# An antibody against a J domain

The most distinctive residue of this site is a loop histidine, the first of the His-Pro-Asp motif characteristic of J domains. It belongs to a DnaJ domain-containing protein from an unclassified Endozoicomonas, and the binder is an antibody Fv. All structures and binding effects described here are computed, not measured.

Target: MTHIAQLLERYNRLLIDPNLSDFKIQGIPGRDEFRKKYKKLVLRIHPDKAGKDKEELFKTIFPICEELMEKL

Starting design: VH: QVQLVESGGGSVQPGRSLRLSCEASGFTFSNYRMHWVRQPPGKGLEWVSSITKDGGYIAYADSVKGRFTISRDNARNSLYLQMNSLRLEDTAFYYCAKLEFLDESIGEGTAYWGQGTLVTVSS VL: QSVLTQPPSASGTPGQRVTISCSGSSSIISMGDIYWYQQLPGTAPKLLIYRDDGRQSGVPDRFSGSRSGTSASLAISGLRSEDEADYYCAAEDYRLPSRYVFGTGTKVTVL

A model of the two together, with the target as the first chain:
Amino acid sequence: MTHIAQLLERYNRLLIDPNLSDFKIQGIPGRDEFRKKYKKLVLRIHPDKAGKDKEELFKTIFPICEELMEKL
Amino acid sequence: QVQLVESGGGSVQPGRSLRLSCEASGFTFSNYRMHWVRQPPGKGLEWVSSITKDGGYIAYADSVKGRFTISRDNARNSLYLQMNSLRLEDTAFYYCAKLEFLDESIGEGTAYWGQGTLVTVSS
Amino acid sequence: QSVLTQPPSASGTPGQRVTISCSGSSSIISMGDIYWYQQLPGTAPKLLIYRDDGRQSGVPDRFSGSRSGTSASLAISGLRSEDEADYYCAAEDYRLPSRYVFGTGTKVTVL
């Protein structure tokens, strides 16, 4: 299992809320494809955008998103 | 029509304090993070501070940390900036701004700026 | 604090294409959203481009935003005398607490 595949598995595993299931990723996306999805996810979970409900999710998933953007 | 109207600017000596106010109308003020942005005369824009809709997160530029305090009153549609220990380099036009794009729906993606209020710090 | 660097000036004749670069740390360019503002003399800034490449309503399509790797760009095609202004990129940095940062600014002159 490649490092990118491991990161995507961790990313998907954090998206437990059924309302966020559309942000799960199957396969290896291109960088631009991932960035588009990431930008929409931020609007849904970032505390400055969506309030505090998803703050802990944001703190946990954001470093994974950073590493994915670096590796893709 | 969206309006952001700043007030409270003026001339003061270094070390003194000023309090800026911004009155908002024409949009749902309590839904948005609000910002203060400054611009020294003839120079570029510098972000100063922001406050989330419920005040849960506040951020400051390093140049103003510990001296400036942002606050808001959602019942009055008002944004404030308390500026203490003012320095010469704080001389600028101060803008109240909505810079947020929280929703992709029509009308909510527009940035709004006030006209600015001038703060002059001189000895 | 993070800085977004722009060339201090750019110029062109009417009808030409002018591009303005915006560079900063790779994390800001990669993870943040990029905005472009126009500031005419004596006025507040006006949003042209939001979230990298979205054109604000009422902005002519000769203004376009793009992002490539570690930089962002604003392009003005079909340059007109009314485009003479200062232009700023800005980025929203989503690290907590979130910060907003403006570029150093570019004065566009129409020759």
């Amino acid at each position: 299992m490649t490092h990118i595949a491991q990161l995507l598995e961790r990313y998907n595993r954090l998206l437990i809320d059924p309302n966020l299931s559309d942000f799960k990723i199957q396969g290896i996306p291109g960088r631009d494809e991932f960035r588009k999805k990431y930008k929409k996810l931020v609007l849904r979970i970032h505390p400055d955008k969506a309030g505090k409900d998803k703050e802990e999710l944001f703190k946990t998933i954001f470093p994974i998103c950073e590493e994915l953007m670096e590796k893709l | 029509q969206v309006q952001l109207v700043e007030s409270g600017g003026g001339s003061v000596q270094p070390g003194r304090s000023l309090r800026l106010s911004c009155e908002a109308s024409g949009f749902t003020f309590s839904n948005y993070r609000m910002h203060w942005v400054r611009q020294p005369p003839g120079k570029g824009l510098e972000w100063v501070s922001s406050i989330t809709k419920d005040g849960g997160y506040i951020a400051y530029a390093d140049s103003v940390k510990g001296r400036f305090t942002i606050s808001r009153d959602n019942a009055r549609n008002s944004l404030y900036l308390q500026m203490n220990s003012l320095r010469l380099e704080d001389t600028a036009f101060y803008y109240c701004a909505k810079l947020e794009f929280l929703d992709e729906s029509i009308g909510e993606g527009t940035a709004y700026w006030g006209q600015g209020t001038l703060v002059t710090v001189s000895s | 604090q993070s800085v977004l660097t722009q060339p201090p000036s750019a110029s062109g004749t009417p009808g030409q294409r002018v591009t303005i670069s915006c560079s900063g740390s790779s994390s800001i360019i990669s993870m943040g959203d990029i905005y472009w503002y126009q500031q005419l003399p004596g006025t507040a800034p006006k949003l042209l481009i939001y979230r990298d490449d979205g054109r604000q309503s009422g902005v002519p399509d000769r203004f376009s935003g793009s992002r490539s790797g570690t930089s962002a760009s604003l392009a003005i095609s079909g340059l007109r005398s009314e485009d003479e202004a200062d232009y700023y990129c800005a980025a929203e940095d989503y690290r907590l607490p979130s910060r907003y940062v403006f570029g150093t600014g570019t004065k566009v002159t129409v020759l």

H: and L: mark the antibody's heavy and light chains, each numbered sequentially; residues without a prefix are the target's. Each variant is compared with the working design, the best so far.

## The heavy chain beside Asp48 and Glu55

H:Thr52His with H:Tyr57Val comes out about level in the prediction, so the starting design stays. The histidine settles against Asp48, which the threonine only grazed, while valine gives up the tyrosine's hydrogen bond and packing with Glu55. Salt bridges to Asp48 and Lys49 also disappear; the new packing may offset these losses.

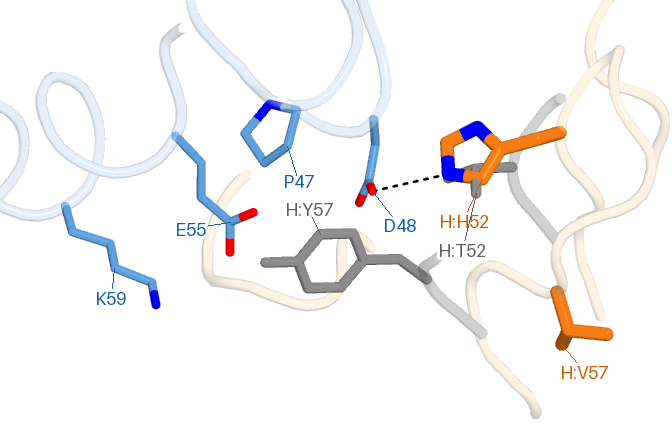
H:Thr52His and H:Tyr57Val near Asp48 and Glu55, with old side chains gray, new ones orange and target residues blue. The close-ups each come from a single predicted structure, whose polar contacts are dashed; the description keeps to bonds found in a majority of the models.

## The surface from Lys39 to Lys49

H:Leu102Phe with L:Tyr94Gln comes out behind in the prediction. H:Leu102 rested on Lys49, whereas phenylalanine only brushes Val42 and Leu43. Glutamine trades the tyrosine's packing on Val42, His46 and Lys49, and its backbone bond to His46, for a hydrogen bond to Tyr38, probably a poor exchange on a partly nonpolar surface.

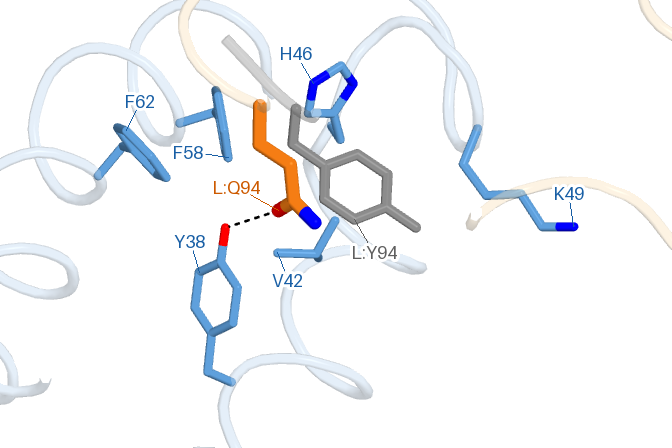
L:Tyr94Gln among Tyr38, Val42, His46 and Lys49.

The prediction also puts L:Arg51Lys with L:Tyr94Asn behind. Lysine keeps none of the arginine's hydrogen bonds to Lys39 or its packing on Lys39 and Leu43. Asparagine retains the backbone bond to His46 but none of the packing, perhaps being too short and polar.

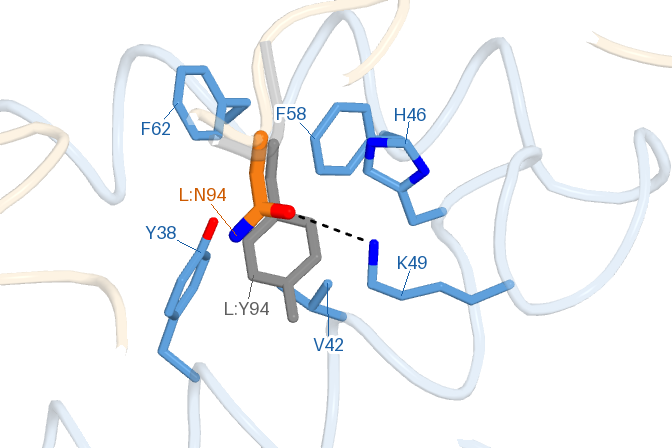
L:Tyr94Asn near Val42, His46 and Phe62.

L:Arg51Val with L:Glu92Gly leaves the prediction essentially unchanged and is not kept. Valine scarcely reaches Lys39, and glycine drops the salt bridge to Lys49, while H:Leu102 gains contacts with His46, Asp48 and Lys49. Neither replaced side chain seems indispensable.

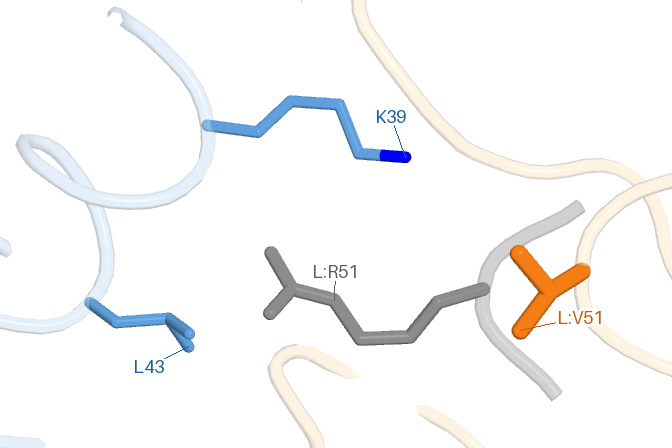
L:Arg51Val beside Lys39 and Leu43.

H:Arg33Asn with L:Tyr94Leu comes out ahead in the prediction and becomes the working design. Leucine keeps the backbone bond and packing at His46, leaves Val42 and Lys49, and reaches Phe62, a natural partner for a hydrophobic side chain. Asparagine gives up the arginine's salt bridge to Asp48. The leucine's fit is a plausible explanation, though the swaps are not tested separately.

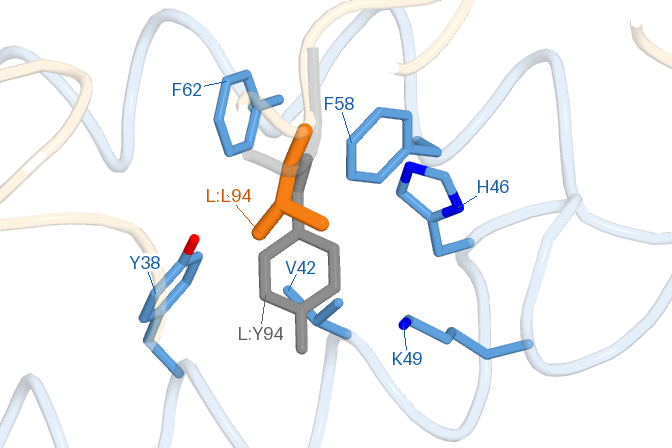
L:Tyr94Leu near His46 and Phe62.

## Phe62 and the last helix

L:Arg95Tyr with L:Leu96His falls far behind in the prediction. Tyrosine keeps the arginine's contact with Phe62, adding Phe58 and a backbone bond to His46. Histidine, however, loses the leucine's packing on Pro47, Phe58 and Lys59 and only skims His46. The antibody shifts and H:Tyr57 leaves Pro47 and Glu55, so local gains may come at the expense of the overall fit.

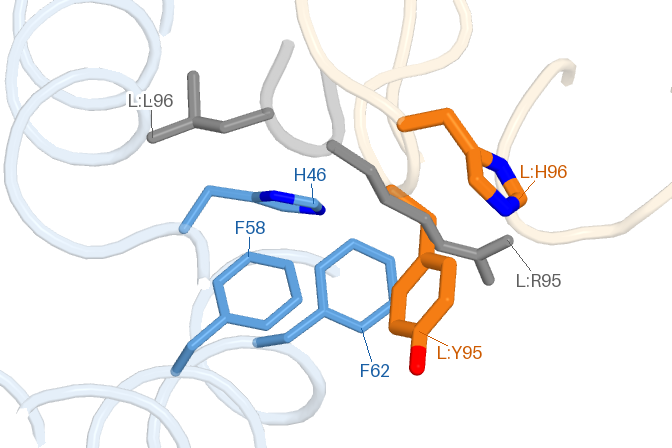
L:Arg95Tyr and L:Leu96His near His46, Phe58 and Phe62, with the old binder laid onto the new pose.

Together, H:Lys53His, L:Ser30Leu and L:Glu92Lys come out ahead in the prediction, and all are carried forward. L:Leu30 gives up serine's hydrogen bond to Arg31, keeps the backbone bond to Arg35, and packs against Met69 and Glu70. L:Glu92 paired with Lys49 but sat near the like-charged Asp48; lysine turns that likely repulsion into a salt bridge. H:His53 lightly touches Asp48 and Lys49, where lysine made no steady contact. Both the packing and the charge reversal could contribute.

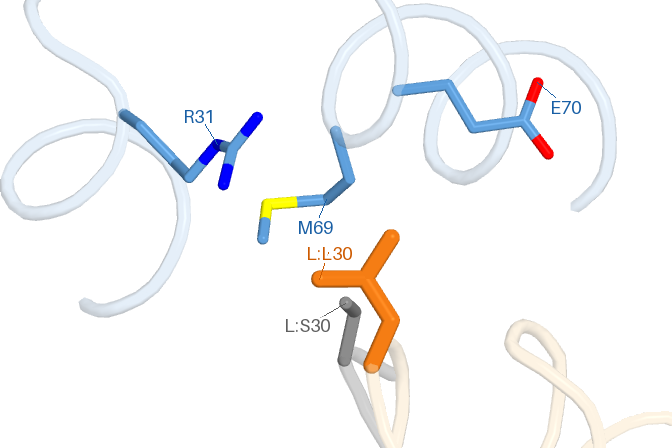
L:Ser30Leu with Arg31, Met69 and Glu70.

## Around the His46 loop

H:Thr52Lys with L:Leu94Thr lands far behind in the prediction. Lysine still packs on Asp48 and adds a hydrogen bond to the backbone of Pro47. The smaller L:Thr94 keeps its backbone bond but loses the packing on His46 and Phe62, and H:Tyr57 loses packing on Gly51 and Glu55. The extra bond apparently cannot compensate.

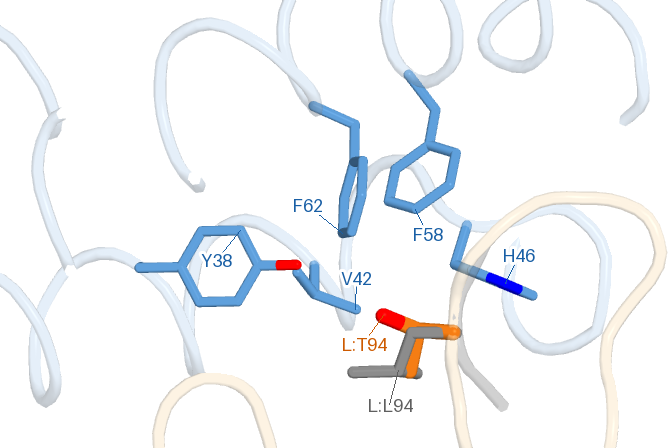
L:Leu94Thr near His46 and Phe62.

For H:Tyr57Ser, L:Gly32Asp and L:Pro97Tyr, the prediction is again far behind. Serine abandons the tyrosine's contacts with Pro47, Gly51 and Glu55. L:Tyr97 takes over bonding to Glu55 but loses proline's packing on Pro47, while L:Asp32 keeps the backbone bond to Arg35. Leaving Pro47 less covered may be part of the cost.

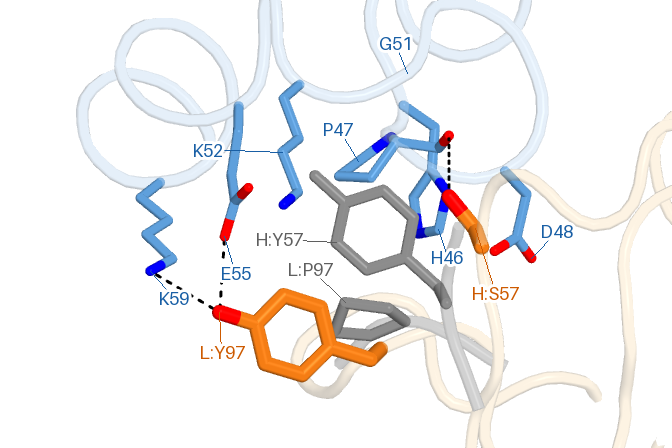
L:Pro97Tyr and H:Tyr57Ser around Pro47, Gly51 and Glu55.

H:Tyr57His with L:Ser98Asn finishes behind in the prediction. Histidine only grazes Pro47 and Glu55, losing the tyrosine's packing and hydrogen bond, while asparagine preserves the backbone bond to Asp48. Tyrosine's longer reach probably helps here, although the earlier valine variant tolerated its loss alongside H:Thr52His.

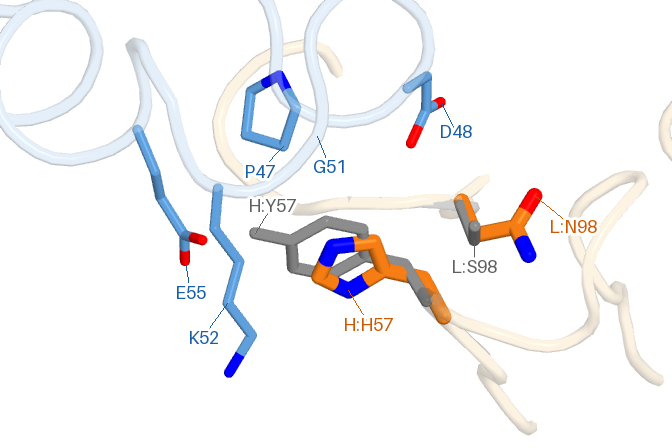
H:Tyr57His and L:Ser98Asn near Pro47, Asp48 and Glu55.

H:Leu102Gln, L:Gly32Trp and L:Asp33Gln come out far behind in the prediction. H:Gln102 loses the leucine's packing on Leu43, His46 and Lys49. The bulky tryptophan loses glycine's backbone bond to Arg35, and neutral L:Gln33 merely rests on Lys39 where aspartate formed salt bridges with both Arg35 and Lys39. Any of these losses could matter.

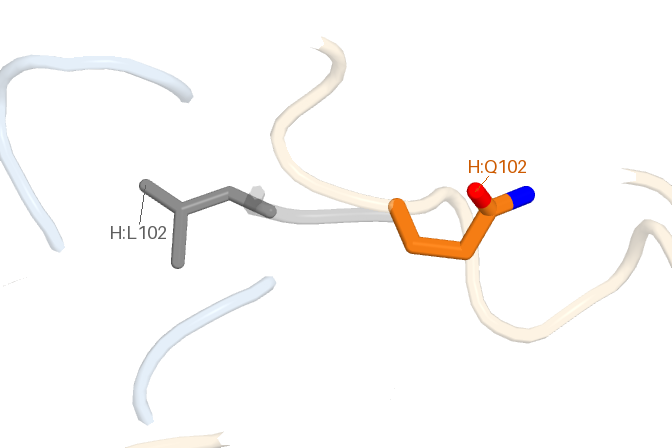
H:Leu102Gln, with the old binder laid onto the new pose and no target residue close enough to draw.

## The light chain's third loop

The prediction places L:Leu94Tyr, L:Arg95Gly and L:Leu96Tyr far behind. L:Tyr94 touches Val42 and Phe62 but lets go of His46, and glycine loses most of the arginine's contact with Phe62. L:Tyr96, replacing a leucine that now only brushes His46, packs on Pro47, Glu55, Phe58 and Lys59. It also bonds to Glu55 as H:Tyr57 loses that residue, suggesting the two tyrosines compete.

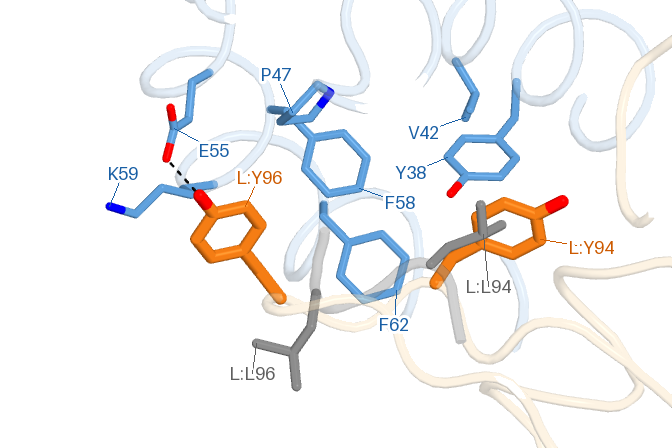
L:Leu94Tyr and L:Leu96Tyr near Val42, Glu55, Phe58 and Phe62.

H:Thr52Arg, L:Lys92His and L:Leu94Tyr together come out behind in the prediction. Arginine stays on Asp48 and adds a bond to Pro47's backbone, but histidine, probably uncharged, loses lysine's salt bridge to Asp48. Tyrosine keeps the Phe62 contact and the backbone bond to His46, without leucine's packing on that histidine.

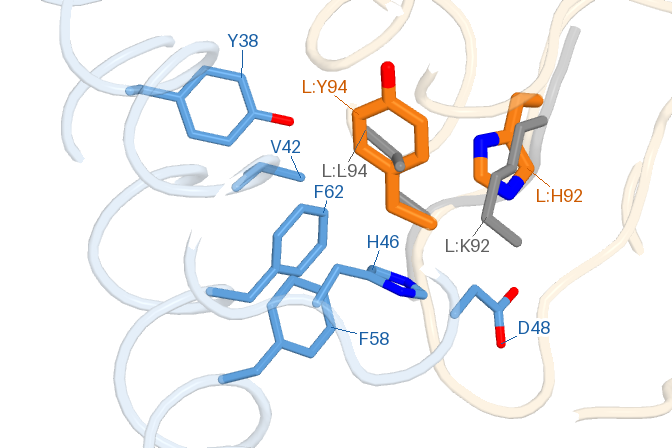
L:Leu94Tyr and L:Lys92His near His46, Asp48 and Phe62.

With L:Ile29Phe, L:Leu94Tyr and L:Ser98Thr, the design drops far behind in the prediction. Phenylalanine gains a backbone bond to Arg35, which isoleucine hardly touched. Tyrosine keeps leucine's contacts and adds Val42, and threonine retains the backbone bond to Asp48. The contacts do not explain this result.

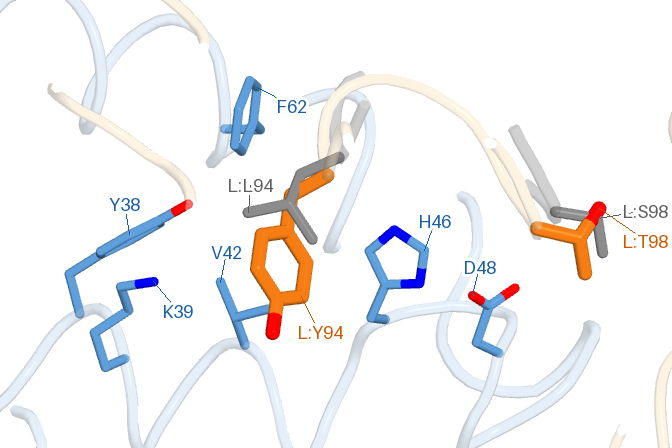
L:Leu94Tyr and L:Ser98Thr near Val42, His46, Asp48 and Phe62.

## Tyr38, Arg35 and Asp48

L:Ile29Leu with L:Met31Phe ends up far behind in the prediction. L:29 only grazes Arg35 either way. Methionine nestles among Tyr38, Phe62, Cys65, Glu66 and Met69; phenylalanine loses Phe62, Cys65 and the backbone bond to Tyr38. A flexible chain probably fits this pocket better than a rigid ring.

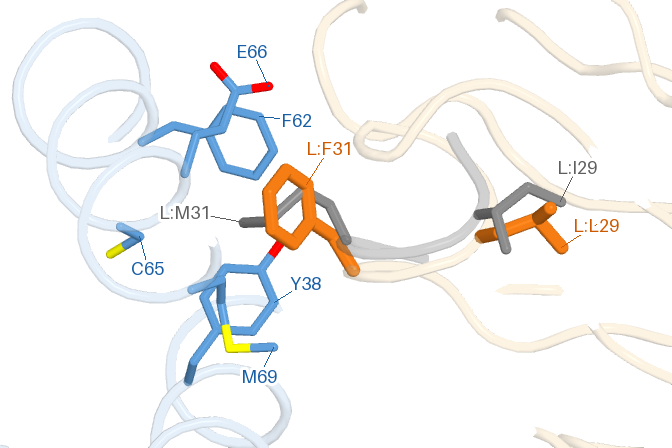
L:Met31Phe among Tyr38, Phe62, Cys65, Glu66 and Met69.

L:Asp52Lys with L:Pro97Tyr likewise comes out far behind in the prediction. Reversing the charge removes a salt bridge to Arg35, and tyrosine replaces proline's packing on Pro47 with glancing contacts. Lysine seems ill suited to this basic patch, and proline may help shape its own loop.

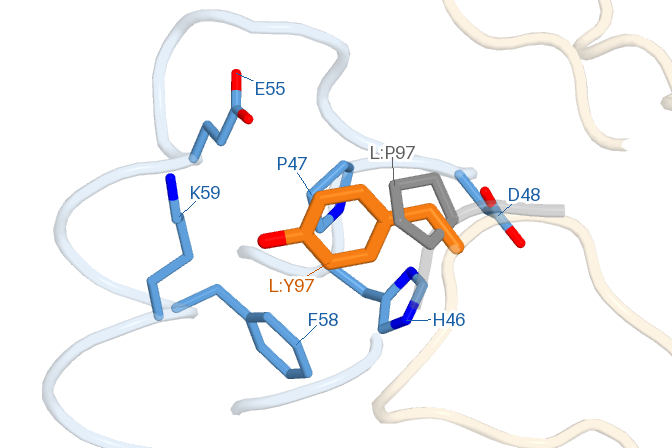
L:Pro97Tyr near His46, Pro47, Asp48 and Glu55.

L:Gly32Ser with L:Ser98Ala moves ahead in the prediction, and both swaps join the working design. The positions keep their backbone bonds to Arg35 and Asp48 respectively, and L:Tyr100 gains a hydrogen bond to Asp48. These small side chains may subtly adjust the loops, but their own contacts do not explain the gain.

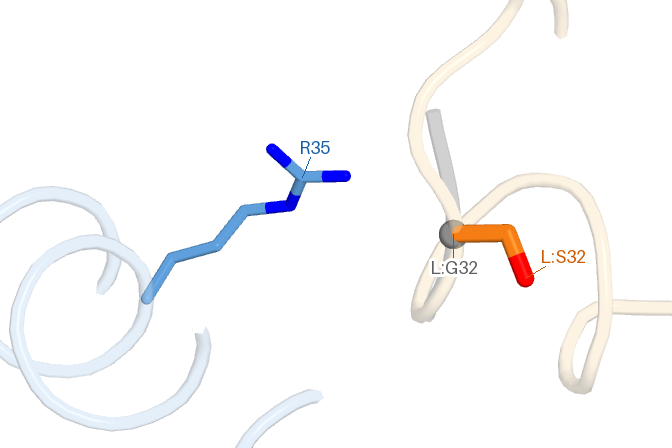
L:Gly32Ser beside Arg35.

L:Asp33Trp with L:Ala98Lys comes out far behind in the prediction. Tryptophan exchanges the salt bridges to Arg35 and Lys39 for packing on Lys39 and Leu43. Lysine replaces alanine's backbone bond with a salt bridge to Asp48, while H:Tyr57 loses Gly51 and Glu55. As with the glutamine variant, removing the charge at L:33 is a likely cost.

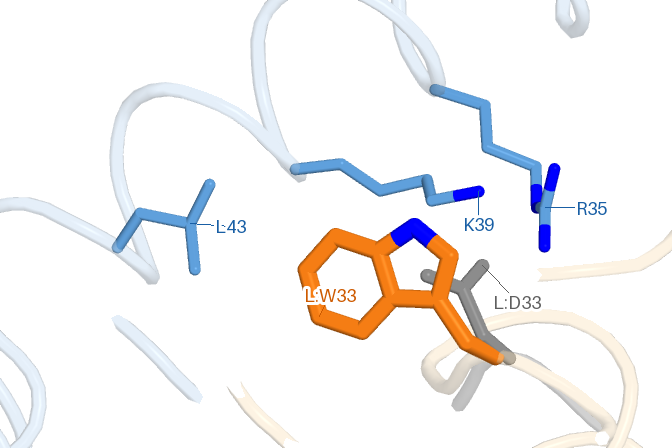
L:Asp33Trp near Arg35, Lys39 and Leu43.

## What this target wants

The best design carries H:Arg33Asn, H:Lys53His, L:Ser30Leu, L:Gly32Ser, L:Glu92Lys, L:Tyr94Leu and L:Ser98Ala. It comes out far ahead of the start in the prediction, with a confidently modelled interface.

Final design: VH: QVQLVESGGGSVQPGRSLRLSCEASGFTFSNYNMHWVRQPPGKGLEWVSSITHDGGYIAYADSVKGRFTISRDNARNSLYLQMNSLRLEDTAFYYCAKLEFLDESIGEGTAYWGQGTLVTVSS VL: QSVLTQPPSASGTPGQRVTISCSGSSSIILMSDIYWYQQLPGTAPKLLIYRDDGRQSGVPDRFSGSRSGTSASLAISGLRSEDEADYYCAAKDLRLPARYVFGTGTKVTVL

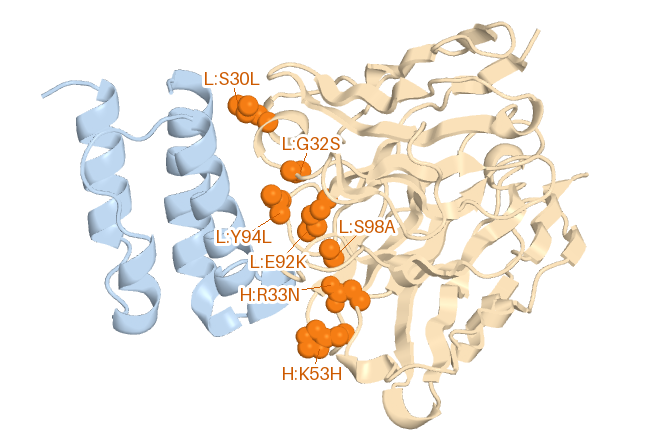
The final complex, with the target pale blue, the binder pale orange and changed side chains as orange spheres.

The light chain carries most of the interface. The predictions favor well-fitted nonpolar side chains: L:Met31 in the pocket by Tyr38, L:Leu30 on Met69 and Glu70, L:Leu94 between His46 and Phe62, and L:Pro97 on Pro47. They also favor matched charges, with L:Asp33 and L:Asp52 facing the Arg35 and Lys39 patch and L:Lys92 facing Asp48. Small residues suit L:32 and L:98, which bond through their backbones. From the heavy chain, H:Leu102 covers Leu43, His46 and Lys49, and H:Tyr57 reaches Pro47 and Glu55.

The predictions argue against large rings at L:31 to L:33, polar residues or tyrosine in place of L:Leu94, removing the acids near Arg35, and changes to L:95 through L:97 that disturb the neighboring contacts. Since the swaps always come in groups, each preference remains an inference.